Designing a minibinder against an HxlR family transcriptional regulator

The target was an HxlR family transcriptional regulator from Hyphomicrobiales, or possibly one domain of it: MEKVTTPECAQAECLREPPPEIAATLAVLDGKWKMLILWQLFRRTCRFNEMRRAIPGVSQHMLTVQLRELEGEGIISRTVFPEVPPRVEYALTEHGRSLGQVMHALYAWGETHLARIAPERRVTTDAPREERV

The starting binder had 72 residues: SLFGDIDVDALSDEIAGALIAAYAQYQGVDLLPEDAAIFVKRSPAFREYLKESYRREPEFFRRAYREVRRNQ

Here is the predicted structure of the unmutated complex.
């Protein structure tokens, strides 16, 4: 009698790494800069220096590397306008915008978690009014 | 001087594009040399822009031209 074992179920209990789906999502959001970049782009299309000014401490080199990685993963688009002086804009792709529900879930869970472990670390923010460009 | 004045109209589209891209990156715009070369090919406005930019910052462009030529 042949027993049917689903190797995926048994091996899932012995995983040495996160499931590939989770690892891929974390890689997109990993690090200090990618999350901040994505947060800016959920609000509006940005030029490079607009993002640099909005993300204190990021170097020009690091911002360039992060933007190229996100573009290579299809999360953001980079549009080059052939005007004088040349203009480059960054925006979320449709795929990048789908991260919105993931980021909202992270935020909501984090609010609950912070309330449990460190009430004095809870941030009460009246978000600034939306700024016009 | 070692480099004298750069004759922008004599530059290839590739070299002019590389200079425009270097200047863009200096100003915080991540423009690829290949894209800038295409812009130069399609519109004379970009060589005029390069001439004006060279006038304003000649030492930057003398150094950038040296680097671009070295990589040829």
């Amino acid at each position: 009698m042949e027993k049917v074992t689903t190797p995926e179920c048994a091996q899932a209990e012995c995983l040495r790494e996160p499931p590939p789906e989770i690892a891929a999502t974390l890689a997109v959001l990993d690090g200090k800069w990618k999350m901040l970049i994505l947060w800016q782009l959920f609000r509006r299309t940005c030029r490079f220096n607009e993002m640099r000014r909005a993300i204190p401490g990021v170097s020009q080199h690091m911002l360039t590397v992060q933007l190229r990685e996100l573009e290579g993963e299809g999360i953001i688009s980079r549009t080059v306008f052939p005007e004088v002086p040349p203009r480059v804009e960054y925006a979320l792709t449709e795929h990048g915008r789908s991260l919105g529900q993931v980021m909202h879930a992270l935020y909501a869970w984090g609010e609950t978690h912070l309330a449990r472990i460190a009430p004095e670390r809870r941030v009460t923010t009246d978000a600034p009014r939306e700024e016009r460009v | 001087s070692l480099f004298g004045d750069i004759d922008v109209d004599a530059l290839s589209d590739e070299i002019a594009g590389a200079l425009i891209a270097a200047y863009a990156q200096y100003q915080g715009v991540d423009l690829l040399p290949e894209d800038a070369a295409i812009f130069v090919k399609r519109s004379p406005a970009f060589r005029e822009y390069l001439k004006e930019s060279y006038r304003r910052e000649p030492e930057f462009f003398r150094r950038a031209y040296r680097e671009v030529r070295r990589n040829q």

The site had two chemically different parts. The target's Val80, Pro82, Val84, Pro85, Pro86 and Val88 formed a largely hydrophobic patch along two strands and the loop between them, which also carried Glu83. Against it lay the binder's Val29, Leu31, Phe39, Phe46 and Tyr49. On the more polar side, the target's Arg68 and Arg78 paired with binder aspartates, while its Asn49 and Gln60 offered hydrogen bonds. All the structures and binding outcomes described here were computed, and none was measured.

Trial 1 combined two binder replacements, p.Gly28Gln/p.Phe46Tyr. Gly28, in the loop after helix 1, grazed the target's Phe48, Asn49 and Gln60, while Phe46 in helix 3 rested on target Pro82, Glu83 and Val84. Predicted affinity was about unchanged, so the starting design remained the current lead. Gln28 leaned on target Phe48, and Tyr46 reached Pro86 and hydrogen-bonded to the backbone of Pro82 and Glu83, with no evident net benefit.

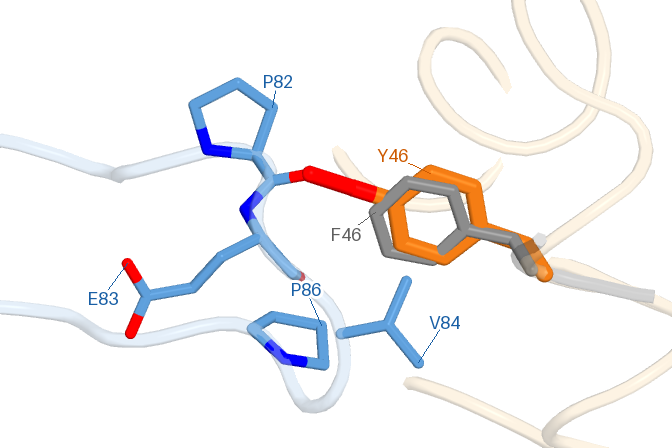
The p.Phe46Tyr replacement, with the old side chain gray, the new one orange, and target Pro82, Glu83, Val84 and Pro86 blue. The close-ups each come from a single predicted structure, whose polar contacts are dashed; the text follows the consensus of the predictions, so the two can differ.

Trial 2, p.Val29Trp, changed a loop residue that lay against the target's Val88. The variant was predicted to bind more weakly. It could not be placed reliably on the target, perhaps because the loop had too little room for an indole ring.

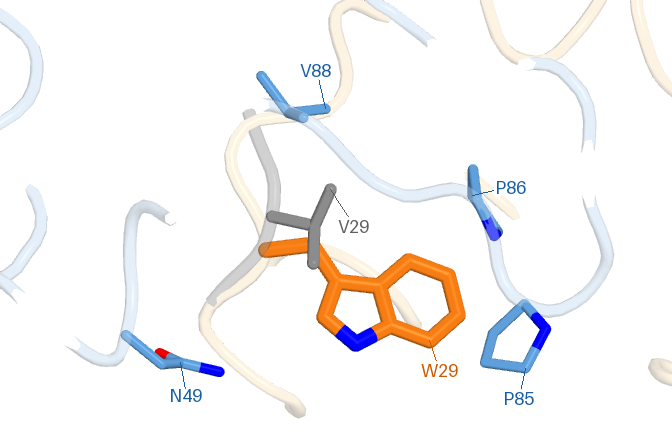
The p.Val29Trp replacement beside target Asn49, Pro85, Pro86 and Val88.

In trial 3, p.Tyr49Asp replaced the helix 3 ring that covered the target's Val84, Pro85 and Pro86. Predicted affinity fell sharply, and no dependable binding mode emerged. A short, charged side chain was probably a poor substitute on so nonpolar a surface.

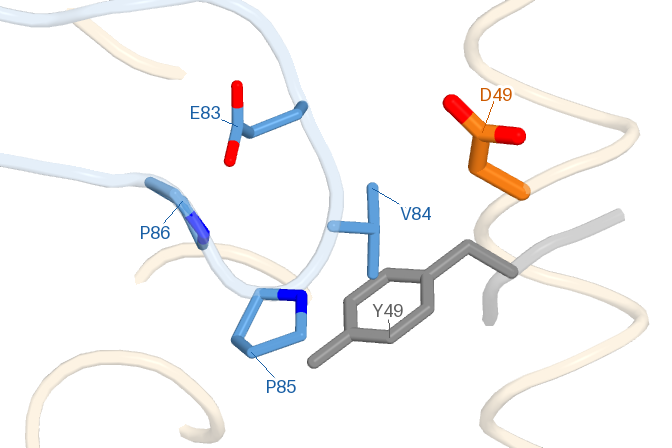
The p.Tyr49Asp replacement with target Glu83, Val84, Pro85 and Pro86.

Trial 4 made p.Phe39Trp in helix 2, where phenylalanine contacted the target's Val80 and Pro82. It scored below the current lead, with an uncertain placement. Tryptophan kept the aromatic character, so its extra bulk was the likelier problem.

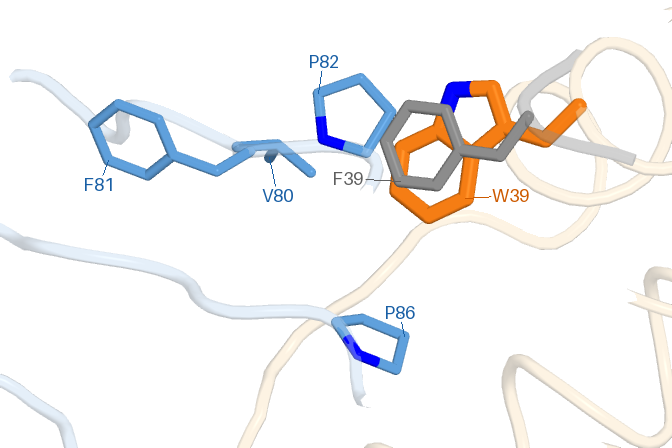
The p.Phe39Trp replacement near target Val80, Phe81, Pro82 and Pro86.

Trial 5, p.Gly28Thr, altered the loop glycine that skimmed target Phe48, Asn49 and Gln60. The predicted loss was large, and the model settled on no clear complex. Since glutamine had been tolerated here in trial 1, the trouble may have been threonine's branching next to the backbone, which restricts the shapes a loop can take.

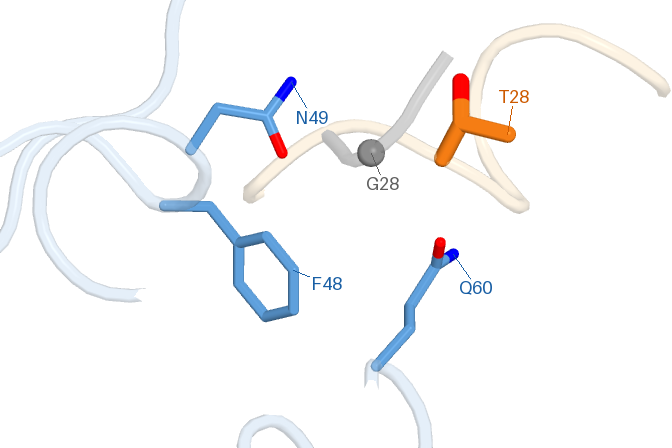
The p.Gly28Thr variant laid onto the earlier design's pose, with target Phe48, Asn49 and Gln60.

Trial 6, p.Phe39Leu, replaced the ring sitting on target Val80 and Pro82. Predicted affinity rose, and this became the current lead. Leu39 kept both contacts and added target Pro86, while the binder's Leu31 now reached Val80 and its Phe46 reached Pro86. With leucine ahead of phenylalanine and tryptophan behind it, a smaller hydrophobic residue seemed to let its neighbours settle closer.

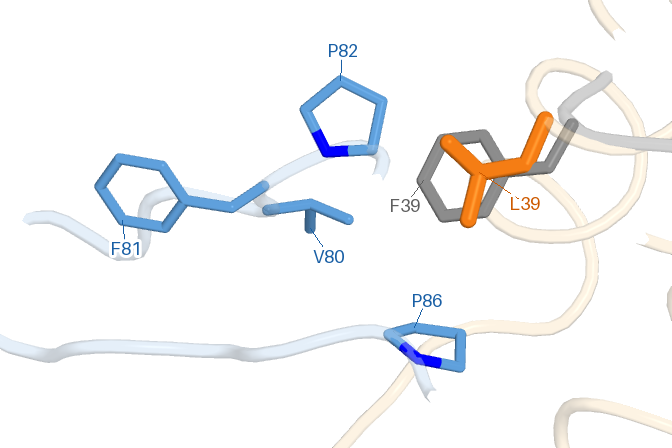
The p.Phe39Leu replacement near target Val80, Phe81, Pro82 and Pro86.

Trial 7 changed two helix 3 rings with p.Phe46Ile/p.Tyr49Glu. Between them they had covered the target loop from Pro82 to Pro86. The pair was predicted to bind far worse and gave no trustworthy complex. Aromatic rings stack well on prolines, and losing that fit was a plausible cause, though the two effects could not be separated.

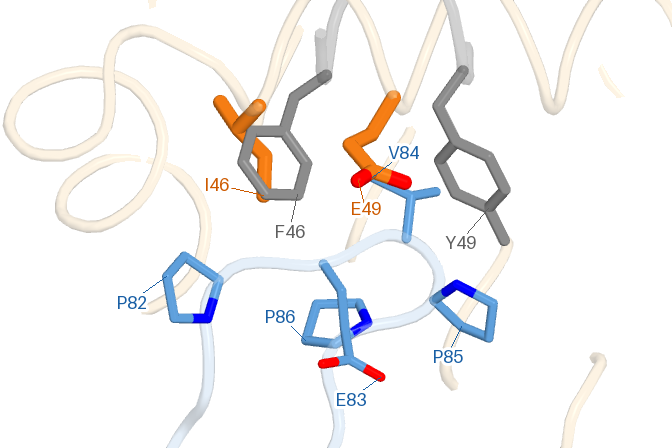
The p.Phe46Ile/p.Tyr49Glu replacements along the target loop from Pro82 to Pro86.

In trial 8, p.Leu31Met altered a loop residue nestled among target Val80, Pro86 and Val88. Predicted affinity fell. Methionine touched the same residues, and the binder's Tyr49 picked up target Pro86, so the contacts did not explain the loss.

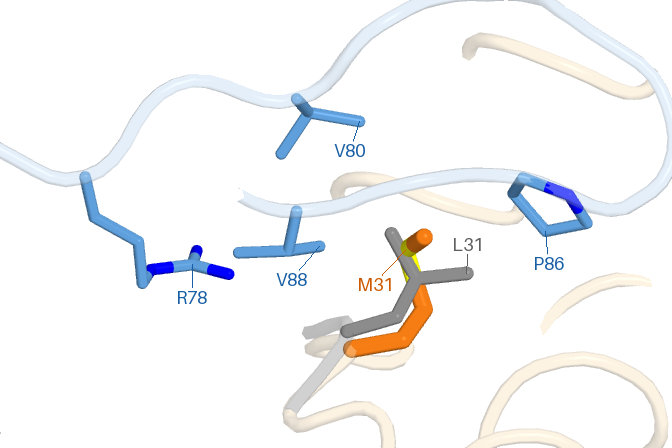
The p.Leu31Met replacement among target Arg78, Val80, Pro86 and Val88.

Trial 9 was p.Gln25Tyr/p.Asp30Phe. Gln25 in helix 1 had a backbone hydrogen bond with target Gln60. Asp30, in the binder's loop, lay on target Phe48, formed a salt bridge with Arg68, and made a hydrogen bond to Tyr90 and a backbone one with Arg78. The variant scored far below the current lead and had no reliable placement. Putting a nonpolar ring into that polar network probably hurt, although Tyr25 may have contributed.

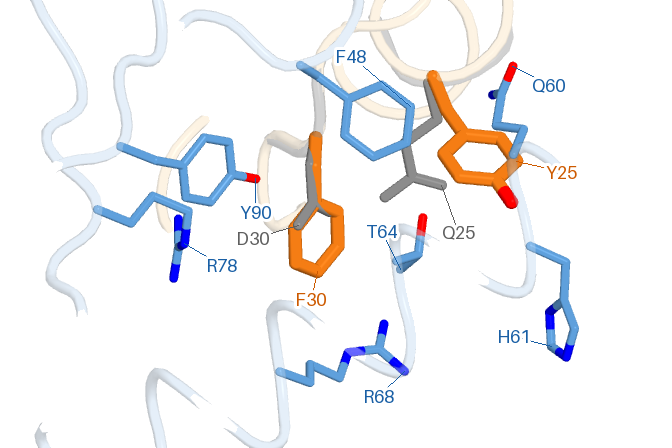
The p.Gln25Tyr/p.Asp30Phe replacements with target residues including Phe48, Gln60, Arg68, Arg78 and Tyr90.

Trial 10, p.Gln27Lys, changed a helix 1 residue that only brushed target Asn49. Predicted binding held about level, and the replacement was not kept. Lys27 made a backbone hydrogen bond with Asn49, as glutamine had in the starting design, which suggested that the side chain mattered little.

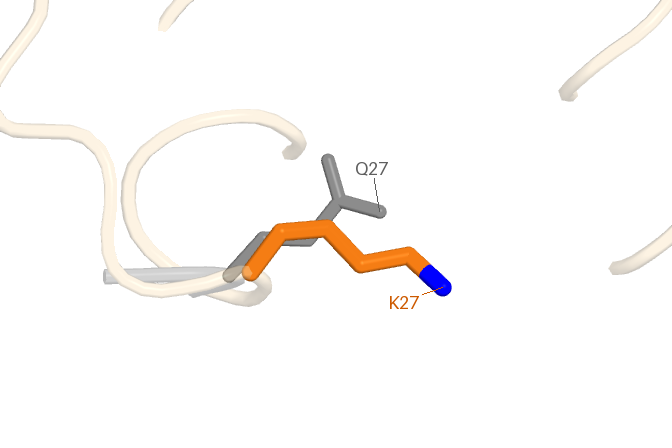
The p.Gln27Lys replacement, with no target residue close enough to be drawn.

Trial 11, p.Gln27Thr/p.Asp30Val, replaced that same glutamine along with the aspartate that engaged target Phe48, Arg68, Arg78 and Tyr90. A large predicted loss followed, leaving the binding mode unresolved. Valine cannot form a salt bridge or a side-chain hydrogen bond, which again cast suspicion on position 30 without isolating it.

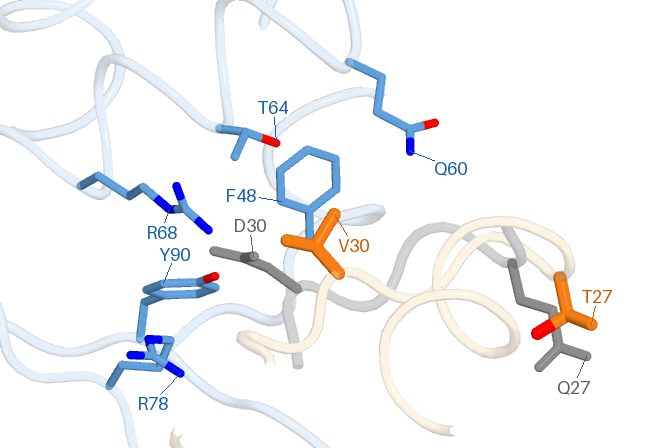
The p.Gln27Thr/p.Asp30Val replacements with target Phe48, Gln60, Thr64, Arg68, Arg78 and Tyr90.

Trial 12 introduced p.Tyr26Lys/p.Asp35Glu. Tyr26 in helix 1 had no consistent contact with the target, whereas Asp35 in helix 2 formed a salt bridge with target Arg78 and touched Val80. The variant was predicted to bind more tightly, and both replacements entered the current lead. Glu35 kept the same partners, Lys26 found no steady one, and the binder's Tyr49 regained target Pro86. Glutamate's longer reach may have eased the salt bridge, but neither replacement could be credited alone.

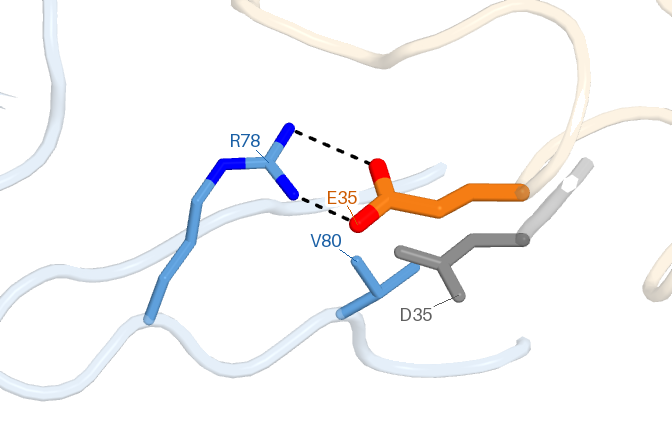
The p.Asp35Glu replacement beside target Arg78 and Val80.

Trial 13 tested p.Phe46Tyr by itself, at the ring spanning target Pro82, Glu83, Val84 and Pro86. It scored about even with the current lead, which stayed in place. Tyr46 again hydrogen-bonded to the backbone of Pro82 and Glu83, while the binder's Tyr49 lost Pro86. The new bonds may only have repaid the cost of taking a hydroxyl out of water.

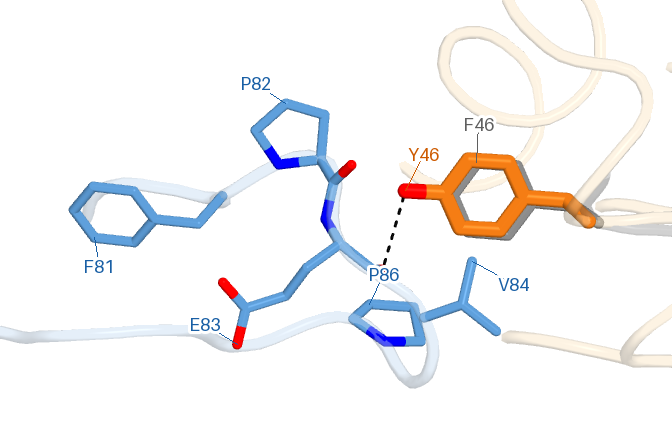
The p.Phe46Tyr replacement with target Phe81, Pro82, Glu83, Val84 and Pro86.

Trial 14, p.Leu39Phe/p.Phe46Leu, changed that ring together with the leucine on target Val80, Pro82 and Pro86. The swap was predicted to bind worse. Phe39 missed Pro86, Leu46 missed Pro82 and Glu83, and the binder's Leu31 and Glu35 also lost packing. The patch seemed to prefer the compact residue at 39 and the broad ring at 46.

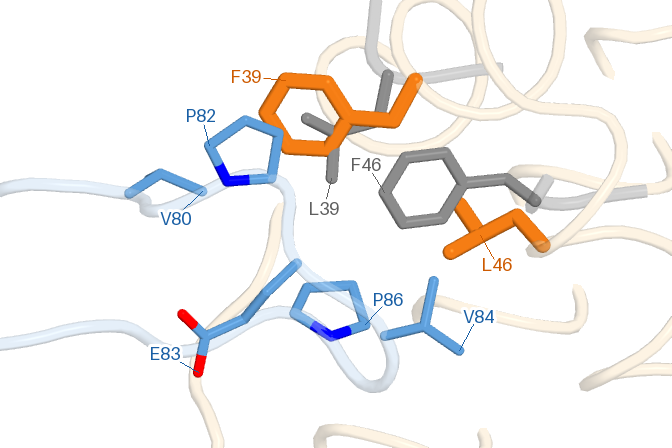
The p.Leu39Phe/p.Phe46Leu replacements against target Val80, Pro82, Glu83, Val84 and Pro86.

In trial 15, p.Val29Ser replaced the loop valine resting on target Val88. The predicted gain was large, making this the current lead. Ser29 hardly reached Val88, but the binder's neighbouring Asp30 gained a salt bridge with target Arg78 and packed against Tyr90. Together with the tryptophan result, this suggested that a small residue at 29 let the loop seat Asp30 better.

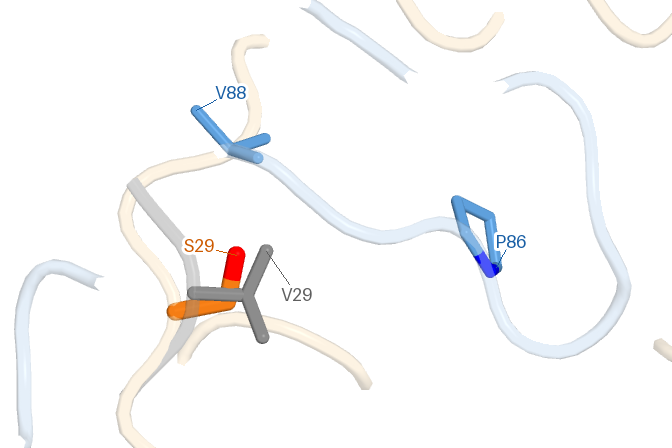
The p.Val29Ser replacement near target Pro86 and Val88.

Trial 16 was p.Asp30Gly/p.Ala45Met. Asp30 now engaged target Phe48, Arg78 and Tyr90, and Ala45 in helix 3 just grazed Val84. Predicted affinity fell steeply. Of the aspartate's contacts, Gly30 kept only the backbone hydrogen bond with Arg78. Met45 settled on target Val84 and other contacts appeared elsewhere, but these apparently could not make up for the missing acidic side chain.

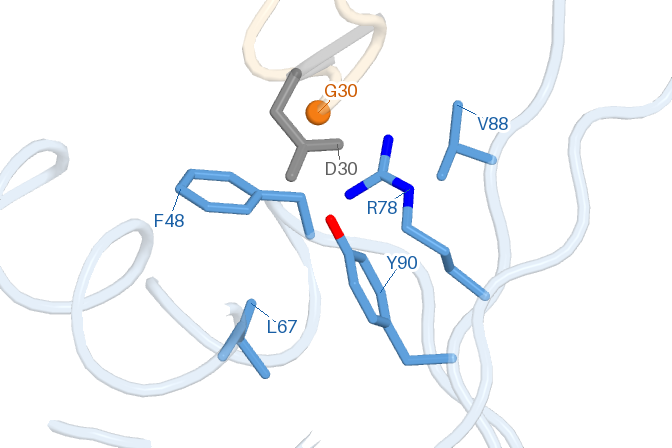
The p.Asp30Gly replacement with target Phe48, Leu67, Arg78, Val88 and Tyr90.

Trial 17, p.Glu35Tyr, replaced the glutamate that paired with target Arg78 and touched Val80. The variant was predicted to bind far more weakly, and its position on the target was uncertain. Lost charge pairing, added bulk or both were the likely causes.

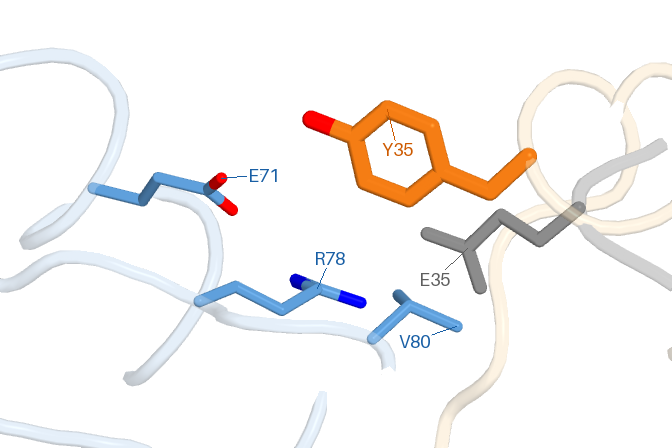
The p.Glu35Tyr replacement beside target Glu71, Arg78 and Val80.

Trial 18, p.Leu2Asp/p.Glu35Asp, changed the same glutamate and an N-terminal loop leucine with no lasting target contact. It scored far below the current lead. Asp35 still touched target Val80 but lacked the Arg78 salt bridge, while the binder's Asp30 gained one with Arg68 and lost its packing on Tyr90. This fitted the idea that reach mattered at 35, though an effect of Asp2 could not be excluded.

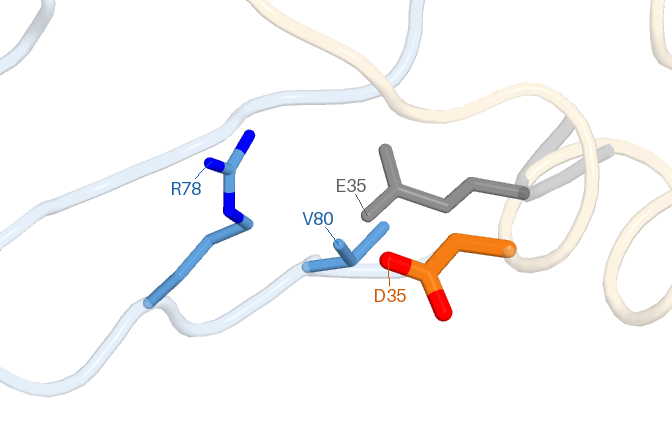
The p.Glu35Asp replacement beside target Arg78 and Val80.

The best design overall came from trial 15 and carried p.Tyr26Lys/p.Val29Ser/p.Asp35Glu/p.Phe39Leu. Its interface was modelled with confidence, and it was predicted to bind far better than the start. Its sequence was: SLFGDIDVDALSDEIAGALIAAYAQKQGSDLLPEEAAILVKRSPAFREYLKESYRREPEFFRRAYREVRRNQ

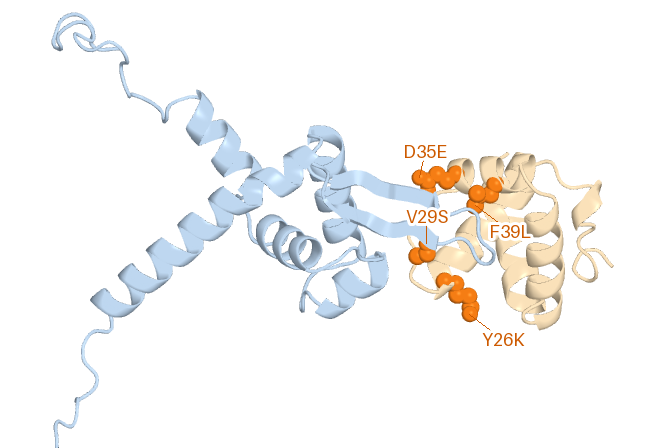
The final complex, with the target pale blue, the binder pale orange and the side chains that differ from the start as orange spheres.

The predictions favored a binder that met the target's Arg78 with two acidic residues: aspartate at 30, which also engaged target Phe48 and Tyr90, and probably the longer glutamate at 35. Every variant that lost either charge suffered a large predicted loss, though Asp30 was never replaced alone. In the binder's loop they favored a small serine at 29 and accepted glycine at 28, which in the final design hydrogen-bonded backbone to backbone with target Asn49.

On the valine and proline patch, the predictions favored leucines at binder positions 31 and 39, phenylalanine or tyrosine at 46, and tyrosine at 49. They argued against tryptophan at 29 or 39, threonine at 28, methionine at 31 and an acidic residue at 49. Extra contacts did not by themselves raise predicted affinity, and both single replacements that did raise it made a side chain smaller.